Mutating a nanobody against the phosphocarrier protein HPr

The target was the bacterial phosphocarrier protein HPr: MVEAKVILQNPTGLHARPASIFVTQAAKFKSDIFIVKDGKEVNAKSILNILAIGAKKGDEITLKIAGEDEKEALDTLVKLLEGLNE

The starting nanobody, numbered sequentially rather than by an antibody scheme, was: EVQLVESGGGLVQPGRSLTLSCAASGFTVDDNVVGWYRQAPGKQRELVALIAIKITHYADSVKGRFTISRDNAKNSIYLQMNSLRPEDTALYYCAKPKGAVVPLGVPRNAYWGQGTQVTVSS

Structure prediction before any mutation:
């Protein structure tokens, strides 16, 4: 299992468009992928779960990944999030 | 145009203090994530301290000795460095990470300042 902590800084947070882009990419990996916010862990391959977490600008979230492709998935998904624009 | 200008570096003896300043333009420090990073000779750049809307974060090696702060009226970020050690010797950078997220580490994309040298030597 690997994890990374990140702070959201885009104005909309993890709303529809960023969430859709993330889920689409996350679904391509074999690993289990979770987002943790305020001690609550949700399945990051589910758009509804990601939207429900309510992550917004200024929030810290943890990306937790477990599986055979966990390292590649973490690097790819953090890079994806860093590359999104406001 | 985003610009970050560091100042306040210098040569100091171990145990002494320095305050680094970062004057920002092109964005407001109030509602952005900004950080201090450093690169020692022969080492990779590392995160020193990060200030965000809700949180501050420090590298383990500087916790309790360094304090990051901001002054919204001057649009500036500061790093108070107390109890300086020879291993704190480095080029210190102020940076504004780009993108939707900021890692608690060195960002892949950021606006960087030119840096200010801190040398801690007997």
């Amino acid at each position: 299992m690997v994890e990374a902590k990140v702070i959201l800084q885009n104005p909309t947070g993890l709303h529809a468009r960023p969430a859709s882009i993330f889920v689409t990419q996350a679904a391509k990996f074999k690993s289990d992928i979770f987002i943790v916010k305020d001690g609550k862990e949700v399945n990051a391959k589910s758009i509804l779960n990601i939207l429900a977490i309510g992550a917004k600008k200024g929030d810290e979230i943890t990306l937790k990944i477990a599986g055979e492709d966990e390292k590649e998935a973490l690097d790819t998904l953090v890079k994806l999030l860093e590359g999104l624009n406001e | 145009e985003v610009q970050l200008v560091e100042s306040g570096g210098g040569l100091v003896q171990p145990g002494r203090s320095l305050t680094l300043s970062c004057a920002a333009s092109g964005f407001t420090v109030d509602d952005n994530v900004v950080g201090w990073y450093r690169q020692a000779p022969g080492k990779q750049r590392e995160l020193v301290a990060l200030i965000a809307i809700k949180i501050t974060h420090y590298a383990d090696s500087v916790k309790g000795r360094f304090t990051i702060s901001r002054d919204n009226a001057k649009n500036s970020i500061y790093l108070q460095m107390n109890s300086l050690r020879p291993e704190d010797t480095a080029l210190y950078y102020c940076a504004k990470p780009k993108g939707a997220v900021v890692p608690l580490g060195v960002p892949r994309n950021a606006y960087w300042g030119q840096g200010t040298q801190v040398t801690v030597s007997s």

All structures and outcomes here are computed predictions rather than measurements, and experiments might show different effects on binding.

The first mutant, G99F in the nanobody's CDR3, was predicted to be very harmful. The glycine backbone had hydrogen-bonded to HPr Q9, and with phenylalanine there the nanobody could not be placed reliably on the target. The loop may have needed the small size of glycine or its unusual backbone freedom. The starting design remained the reference.

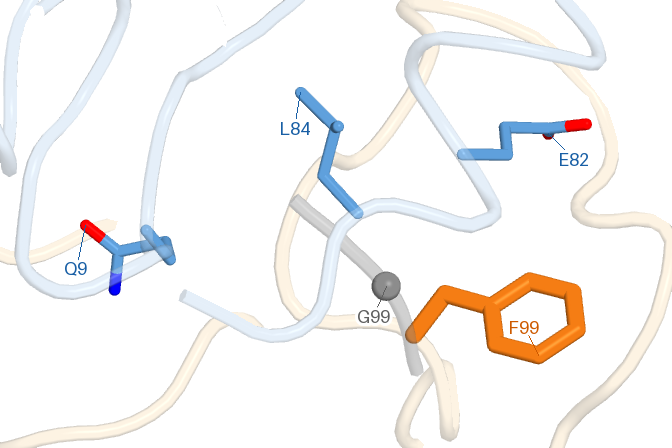
G99F is shown with HPr Q9, E82 and L84, with the old side chain in gray, the new one in orange and target residues in blue. Dashes in these pictures mark polar contacts in a single prediction; only those that persist from model to model count as bonds in the text.

With I55V/H57K/V101Y, the modelled interface improved. In CDR2, V55 kept the isoleucine's contact with HPr I7 but not with E60, while the new lysine formed a salt bridge to that glutamate, where histidine had lacked a steady partner. In CDR3, V101 had rested against HPr V6, L81 and E82. Tyrosine reached across HPr L8, L14, P18, L81, L84 and E86 and hydrogen-bonded to the backbone of G13 and E86, as suits a ring with a polar tip on a largely hydrophobic patch.

Elsewhere, nanobody D31 gained a salt bridge to HPr K57 and nanobody V33 engaged HPr Q9, while A100 and R108 in CDR3 lost some contacts. This mutant alone could not show which mutation mattered, and all three were carried into the new reference.

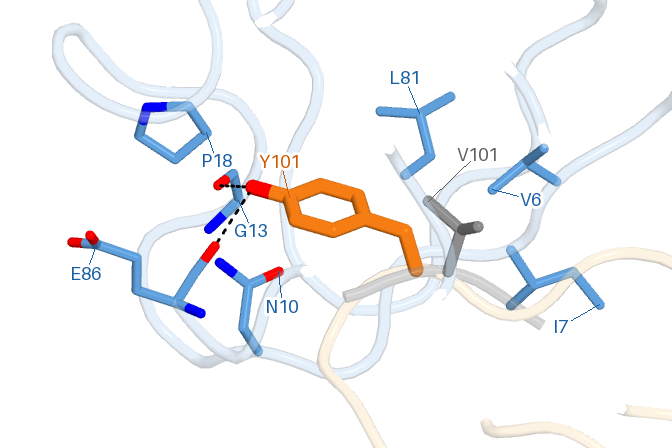
V101Y is shown among HPr V6, I7, N10, G13, P18, L81 and E86.

V102L, in CDR3, was far inferior by the score. The valine had paired its backbone with that of HPr I7 and leaned on Q9, whereas the leucine mutant gave no trustworthy complex. Valine branches at its beta carbon and favors an extended backbone, so leucine may have supported this strand-like pairing less well.

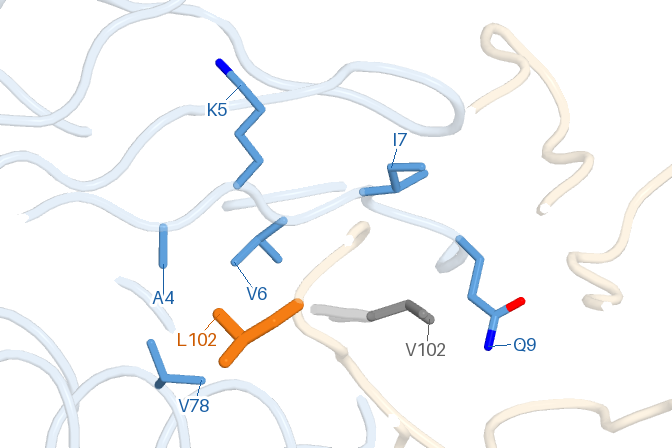
V102L is laid onto the reference pose beside HPr A4 to I7, Q9 and V78.

In CDR1, V33L was expected to reduce affinity sharply. Leucine kept the valine's packing and backbone hydrogen bond with HPr Q9, but the nanobody moved. Despite new contacts through its N32 and A100, its D31 and I53 parted from HPr K57, and its A52 from HPr I7. The longer side chain perhaps could not fit without displacing its neighbors.

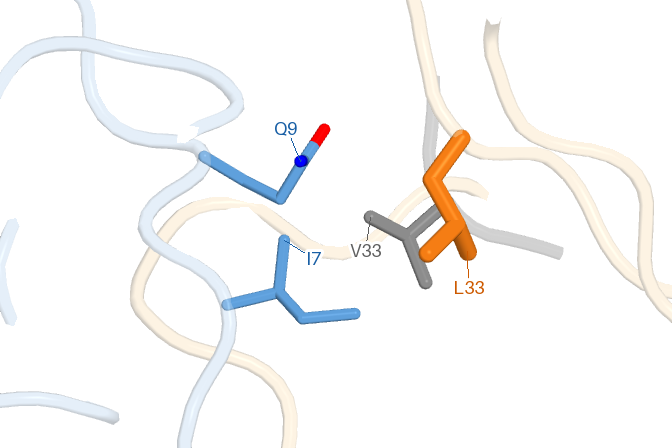
V33L appears next to HPr I7 and Q9.

The modelled interface deteriorated badly with P107H. This CDR3 proline had only grazed HPr E82, yet histidine left the binding mode uncertain. So slight a contact did not explain the loss, although the proline ring may have helped to shape the loop.

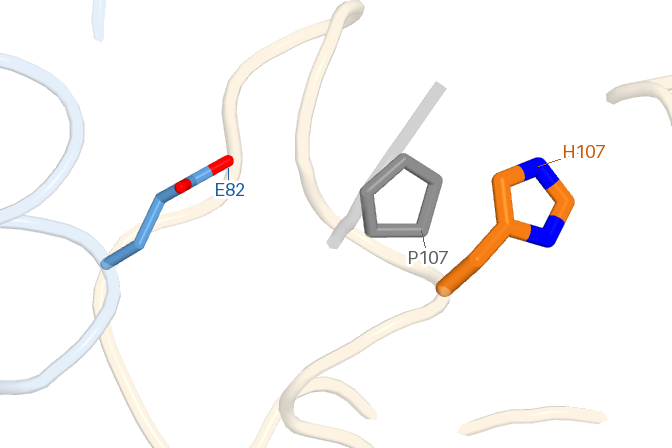
P107H is drawn with HPr E82.

V102N was predicted to be strongly harmful. In place of the valine's backbone pairing with HPr I7 and contact with Q9, no dependable arrangement emerged. Polar asparagine and hydrophobic leucine both lack a beta branch, which suggested that shape mattered at this position.

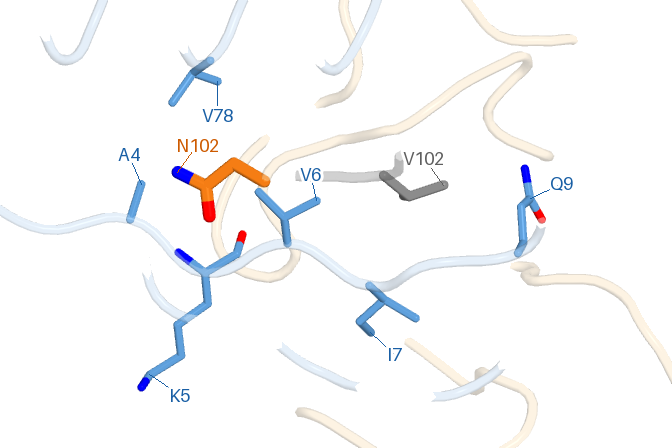
V102N is superimposed on the reference pose near HPr A4 to I7, Q9 and V78.

A52G, in CDR2, was superior by the score and joined the reference. The alanine had touched HPr I7, while glycine made no lasting contact, and nanobody Y101 picked up packing against HPr V6. Removing the methyl group may have let the loops settle more comfortably, though the contacts offered little direct explanation.

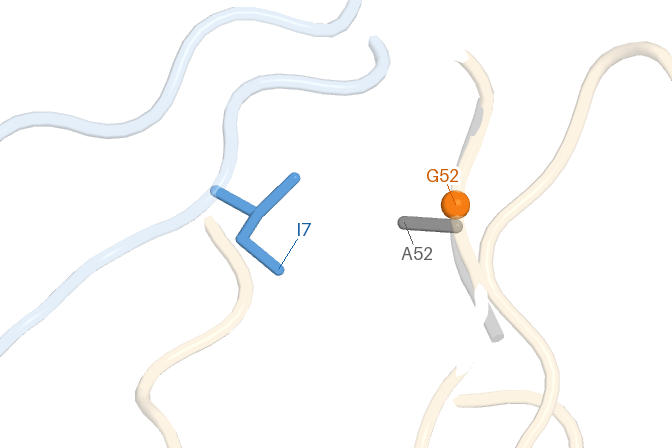
A52G is shown beside HPr I7.

The CDR3 mutation L104G was expected to reduce affinity greatly. Leucine had lain against HPr K5 and I7 and paired with the K5 backbone. Glycine held none of this, and the nanobody slid, losing CDR2 contacts with HPr G58 and E60 while making others through its N32 and A100. The leucine side chain probably helped hold the backbone pairing in place.

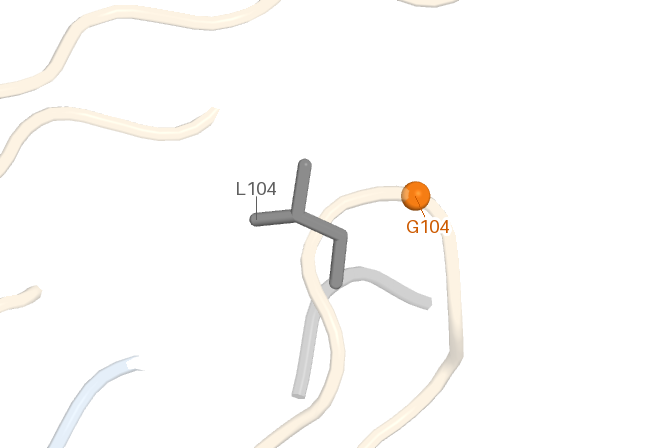
L104G is shown with the old binder laid onto the new pose and no HPr residue near enough to draw.

A100P/Y101R/R108N, all in CDR3, was far inferior to the reference by the score, and its docking could not be predicted with confidence. A100 had made backbone hydrogen bonds with HPr Q9 and L84, and proline lacks an amide hydrogen to donate. Arginine brought a charge to the position that had covered the hydrophobic patch, and asparagine could not reproduce the R108 salt bridge to HPr E82. Any of these could have contributed.

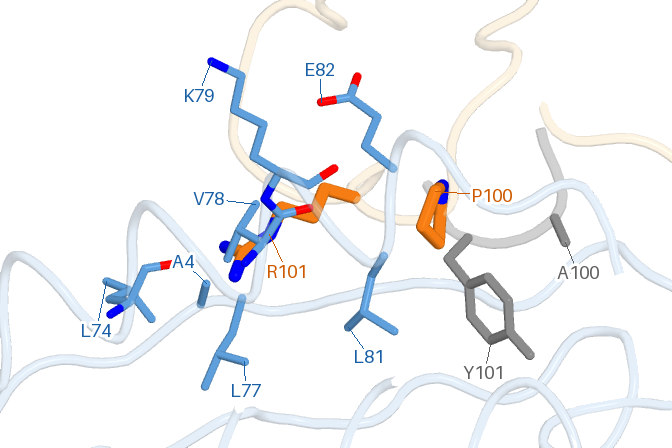
Y101R and A100P are laid onto the reference pose with HPr A4, L74, L77, V78, K79, L81 and E82.

On the reversion Y101V, the modelled interface deteriorated. Valine touched only HPr V6, L81 and E82, giving up the tyrosine's wider packing and its hydrogen bonds to G13 and E86. Nanobody A100 gained contacts, but V33 let go of HPr I7 and Q9. This single change isolated the tyrosine as a contributor in its own right.

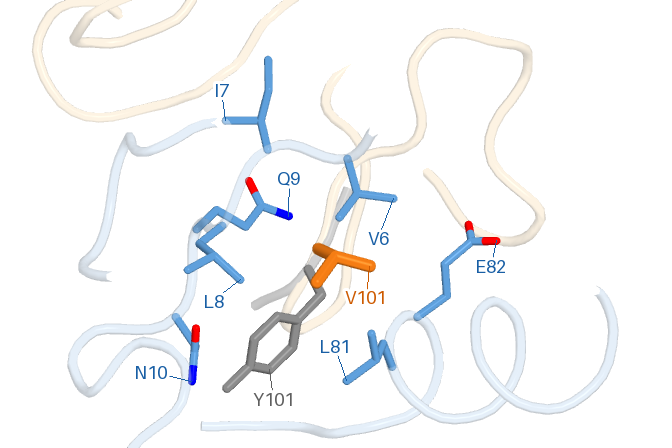
Y101V is drawn with HPr V6 to N10, L81 and E82.

Next door, A100G was predicted to be very harmful. Glycine kept the backbone hydrogen bonds to HPr Q9 and L84 and even added N10, but the alanine's packing against HPr N10, N85 and E86 disappeared. Nanobody Y101 also lost its hold on HPr P18 and E86, so the methyl group seemed to help seat the neighboring ring.

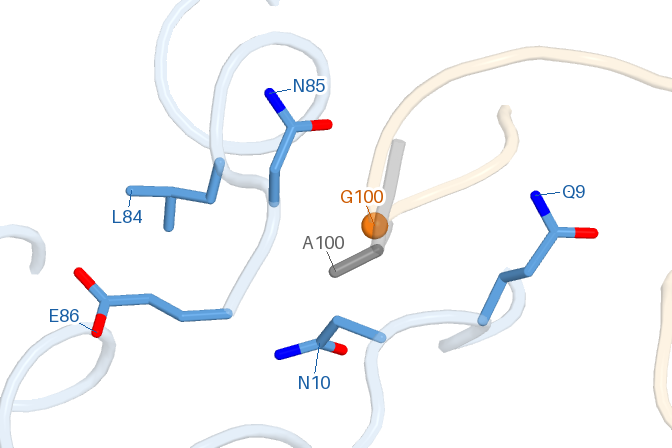
A100G is shown among HPr Q9, N10, L84, N85 and E86.

V33L, tried now on the reference containing G52, was again far inferior by the score. Leucine still touched HPr I7 and Q9 but lost the backbone hydrogen bond to Q9. The nanobody shifted, and its G99 and A100 lost their bonds to that glutamine too. Trimming position 52 had apparently not made room for leucine.

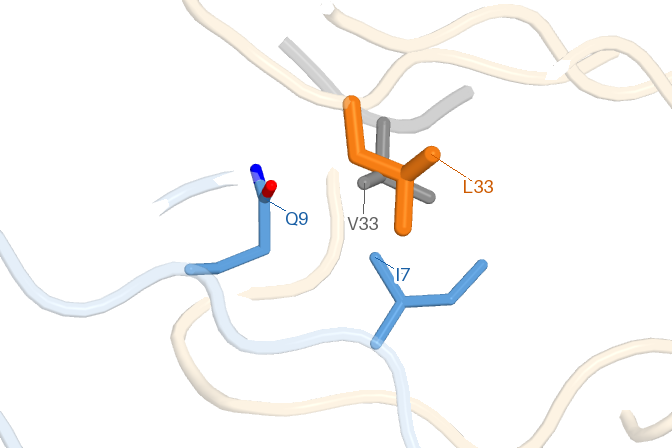
V33L is seen alongside HPr I7 and Q9.

With L104D, the modelled interface deteriorated severely. Aspartate kept neither the leucine's packing on HPr K5 and I7 nor its backbone pairing, and it formed no steady salt bridge with that lysine. The nanobody changed position, separating its V33 from HPr I7 and its K54 from HPr G58. Together with the glycine result, this pointed to a need for hydrophobic bulk.

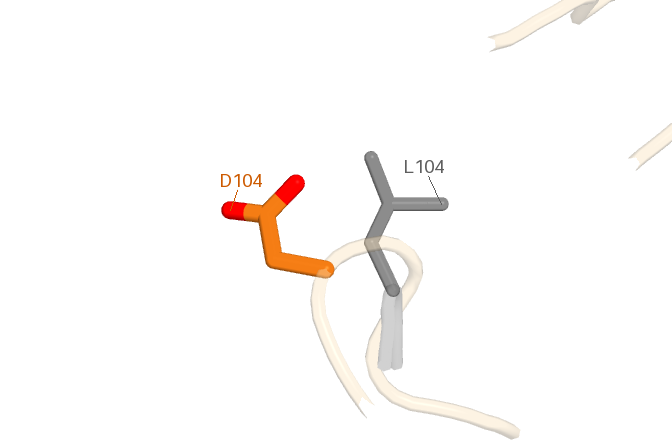
L104D is shown with the old binder placed on the new pose, where no HPr residue lies close enough to draw.

P103V, in CDR3, was expected to enhance affinity and was carried into the reference. Valine lay against HPr V78 and E82 just as proline had, so the contacts did not account for the gain. Sitting between residues that paired with the HPr strand, valine may have better suited an extended backbone.

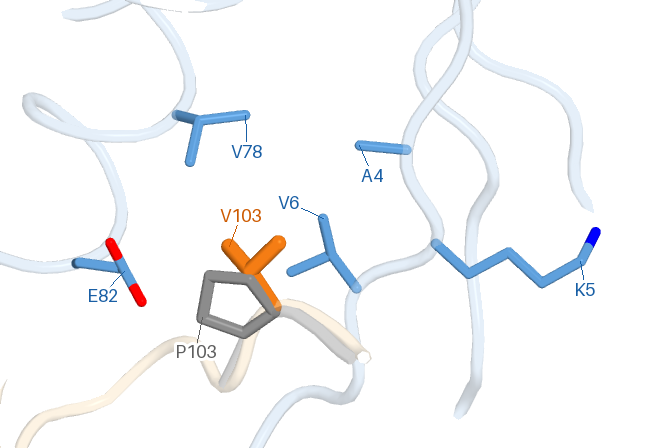
P103V appears with HPr A4, K5, V6, V78 and E82.

Repeated on this reference, Y101V was predicted to be strongly harmful. The side chain's reach again shrank to HPr V6, L81 and E82, and the tyrosine's hydrogen bonds vanished. Nanobody A100 traded packing on HPr N85 and E86 for L84. The contacts did not make clear why the penalty was larger this time.

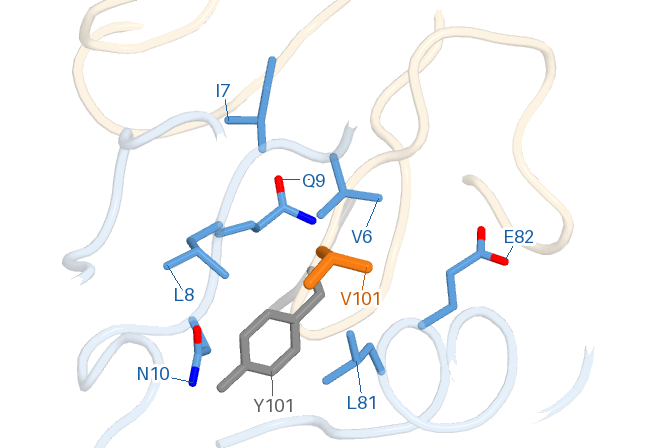
Y101V is shown near HPr V6 to N10, L81 and E82.

The combination A100G/Y101V/L104G was inferior by the score. The side-chain packing at all three positions was lost, and CDR3 slipped along the target strand: V101 replaced V102 in pairing with HPr I7, and V103 replaced L104 in pairing with HPr K5. The setback was smaller than for Y101V alone on this reference, perhaps because the new register offered partial compensation.

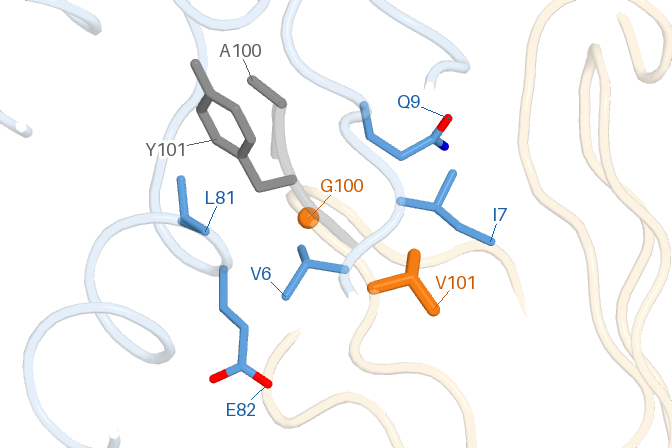
Y101V and A100G are shown with the old binder laid onto the new pose, near HPr V6, I7, Q9, L81 and E82.

V33I was predicted to be harmless but no real advance, so the reference kept valine. Isoleucine preserved the packing on HPr I7 and Q9, although the backbone hydrogen bond to Q9 was lost, as was the salt bridge from nanobody D31 to HPr K57. Since leucine is the same size and had fared much worse, the beta branch seemed more important than either bond.

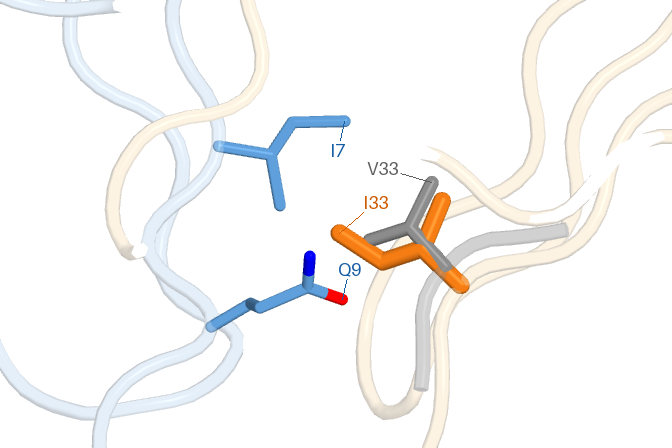
V33I is drawn beside HPr I7 and Q9.

Y101L was expected to reduce affinity by a wide margin. Leucine made only a backbone pairing with HPr I7, abandoning the patch that tyrosine had covered. As the nanobody moved, its A100 took up contacts with HPr L8 and L81, and its P97 and G99 lost their hydrogen bonds to HPr Q9. Hydrophobicity alone apparently could not replace the tyrosine's ring and hydroxyl.

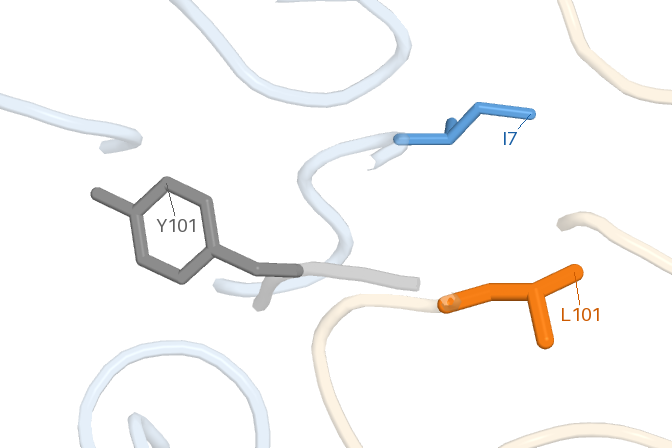
Y101L is shown near HPr I7, with the old binder superimposed on the new pose.

The best design overall carried A52G/I55V/H57K/V101Y/P103V. It was far superior to the start by the score, and its interface was predicted with confidence.

Its sequence was: EVQLVESGGGLVQPGRSLTLSCAASGFTVDDNVVGWYRQAPGKQRELVALIGIKVTKYADSVKGRFTISRDNAKNSIYLQMNSLRPEDTALYYCAKPKGAYVVLGVPRNAYWGQGTQVTVSS

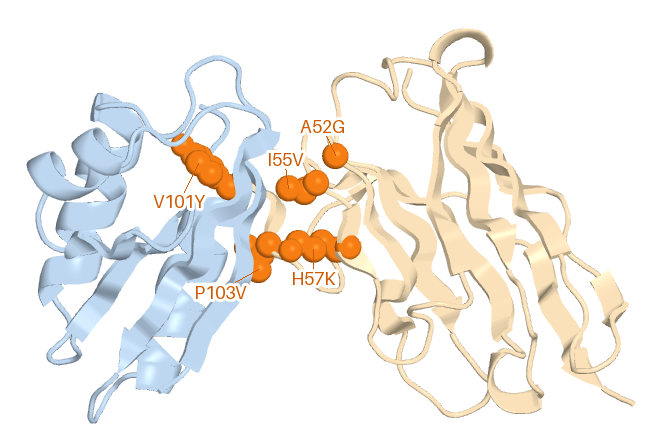
The whole final complex is shown with HPr in pale blue, the nanobody in pale orange and side chains that differ from the start as orange spheres.

For this face of HPr, the predictions favored a CDR3 that paired its backbone with the target at K5, I7 and Q9. They preferred tyrosine at nanobody position 101, covering the hydrophobic patch around HPr L8, L14, P18, L81 and L84 while hydrogen-bonding to nearby backbone. Around the tyrosine, they favored glycine at 99, alanine at 100, valines at 102 and 103, leucine at 104 and proline at 107. In the other loops, they preferred a beta-branched residue at 33 and glycine at 52.

The favored design also set nanobody D31 against HPr K57, and nanobody K54, K57 and R108 against HPr D59, E60, D75 and E82, although these charges were never tested singly. The predictions argued against bulk at nanobody position 99, leucine at 33 or 102, asparagine at 102, smaller aliphatic residues at 101, histidine at 107, and stripping away the hydrophobic side chains at 100 or 104.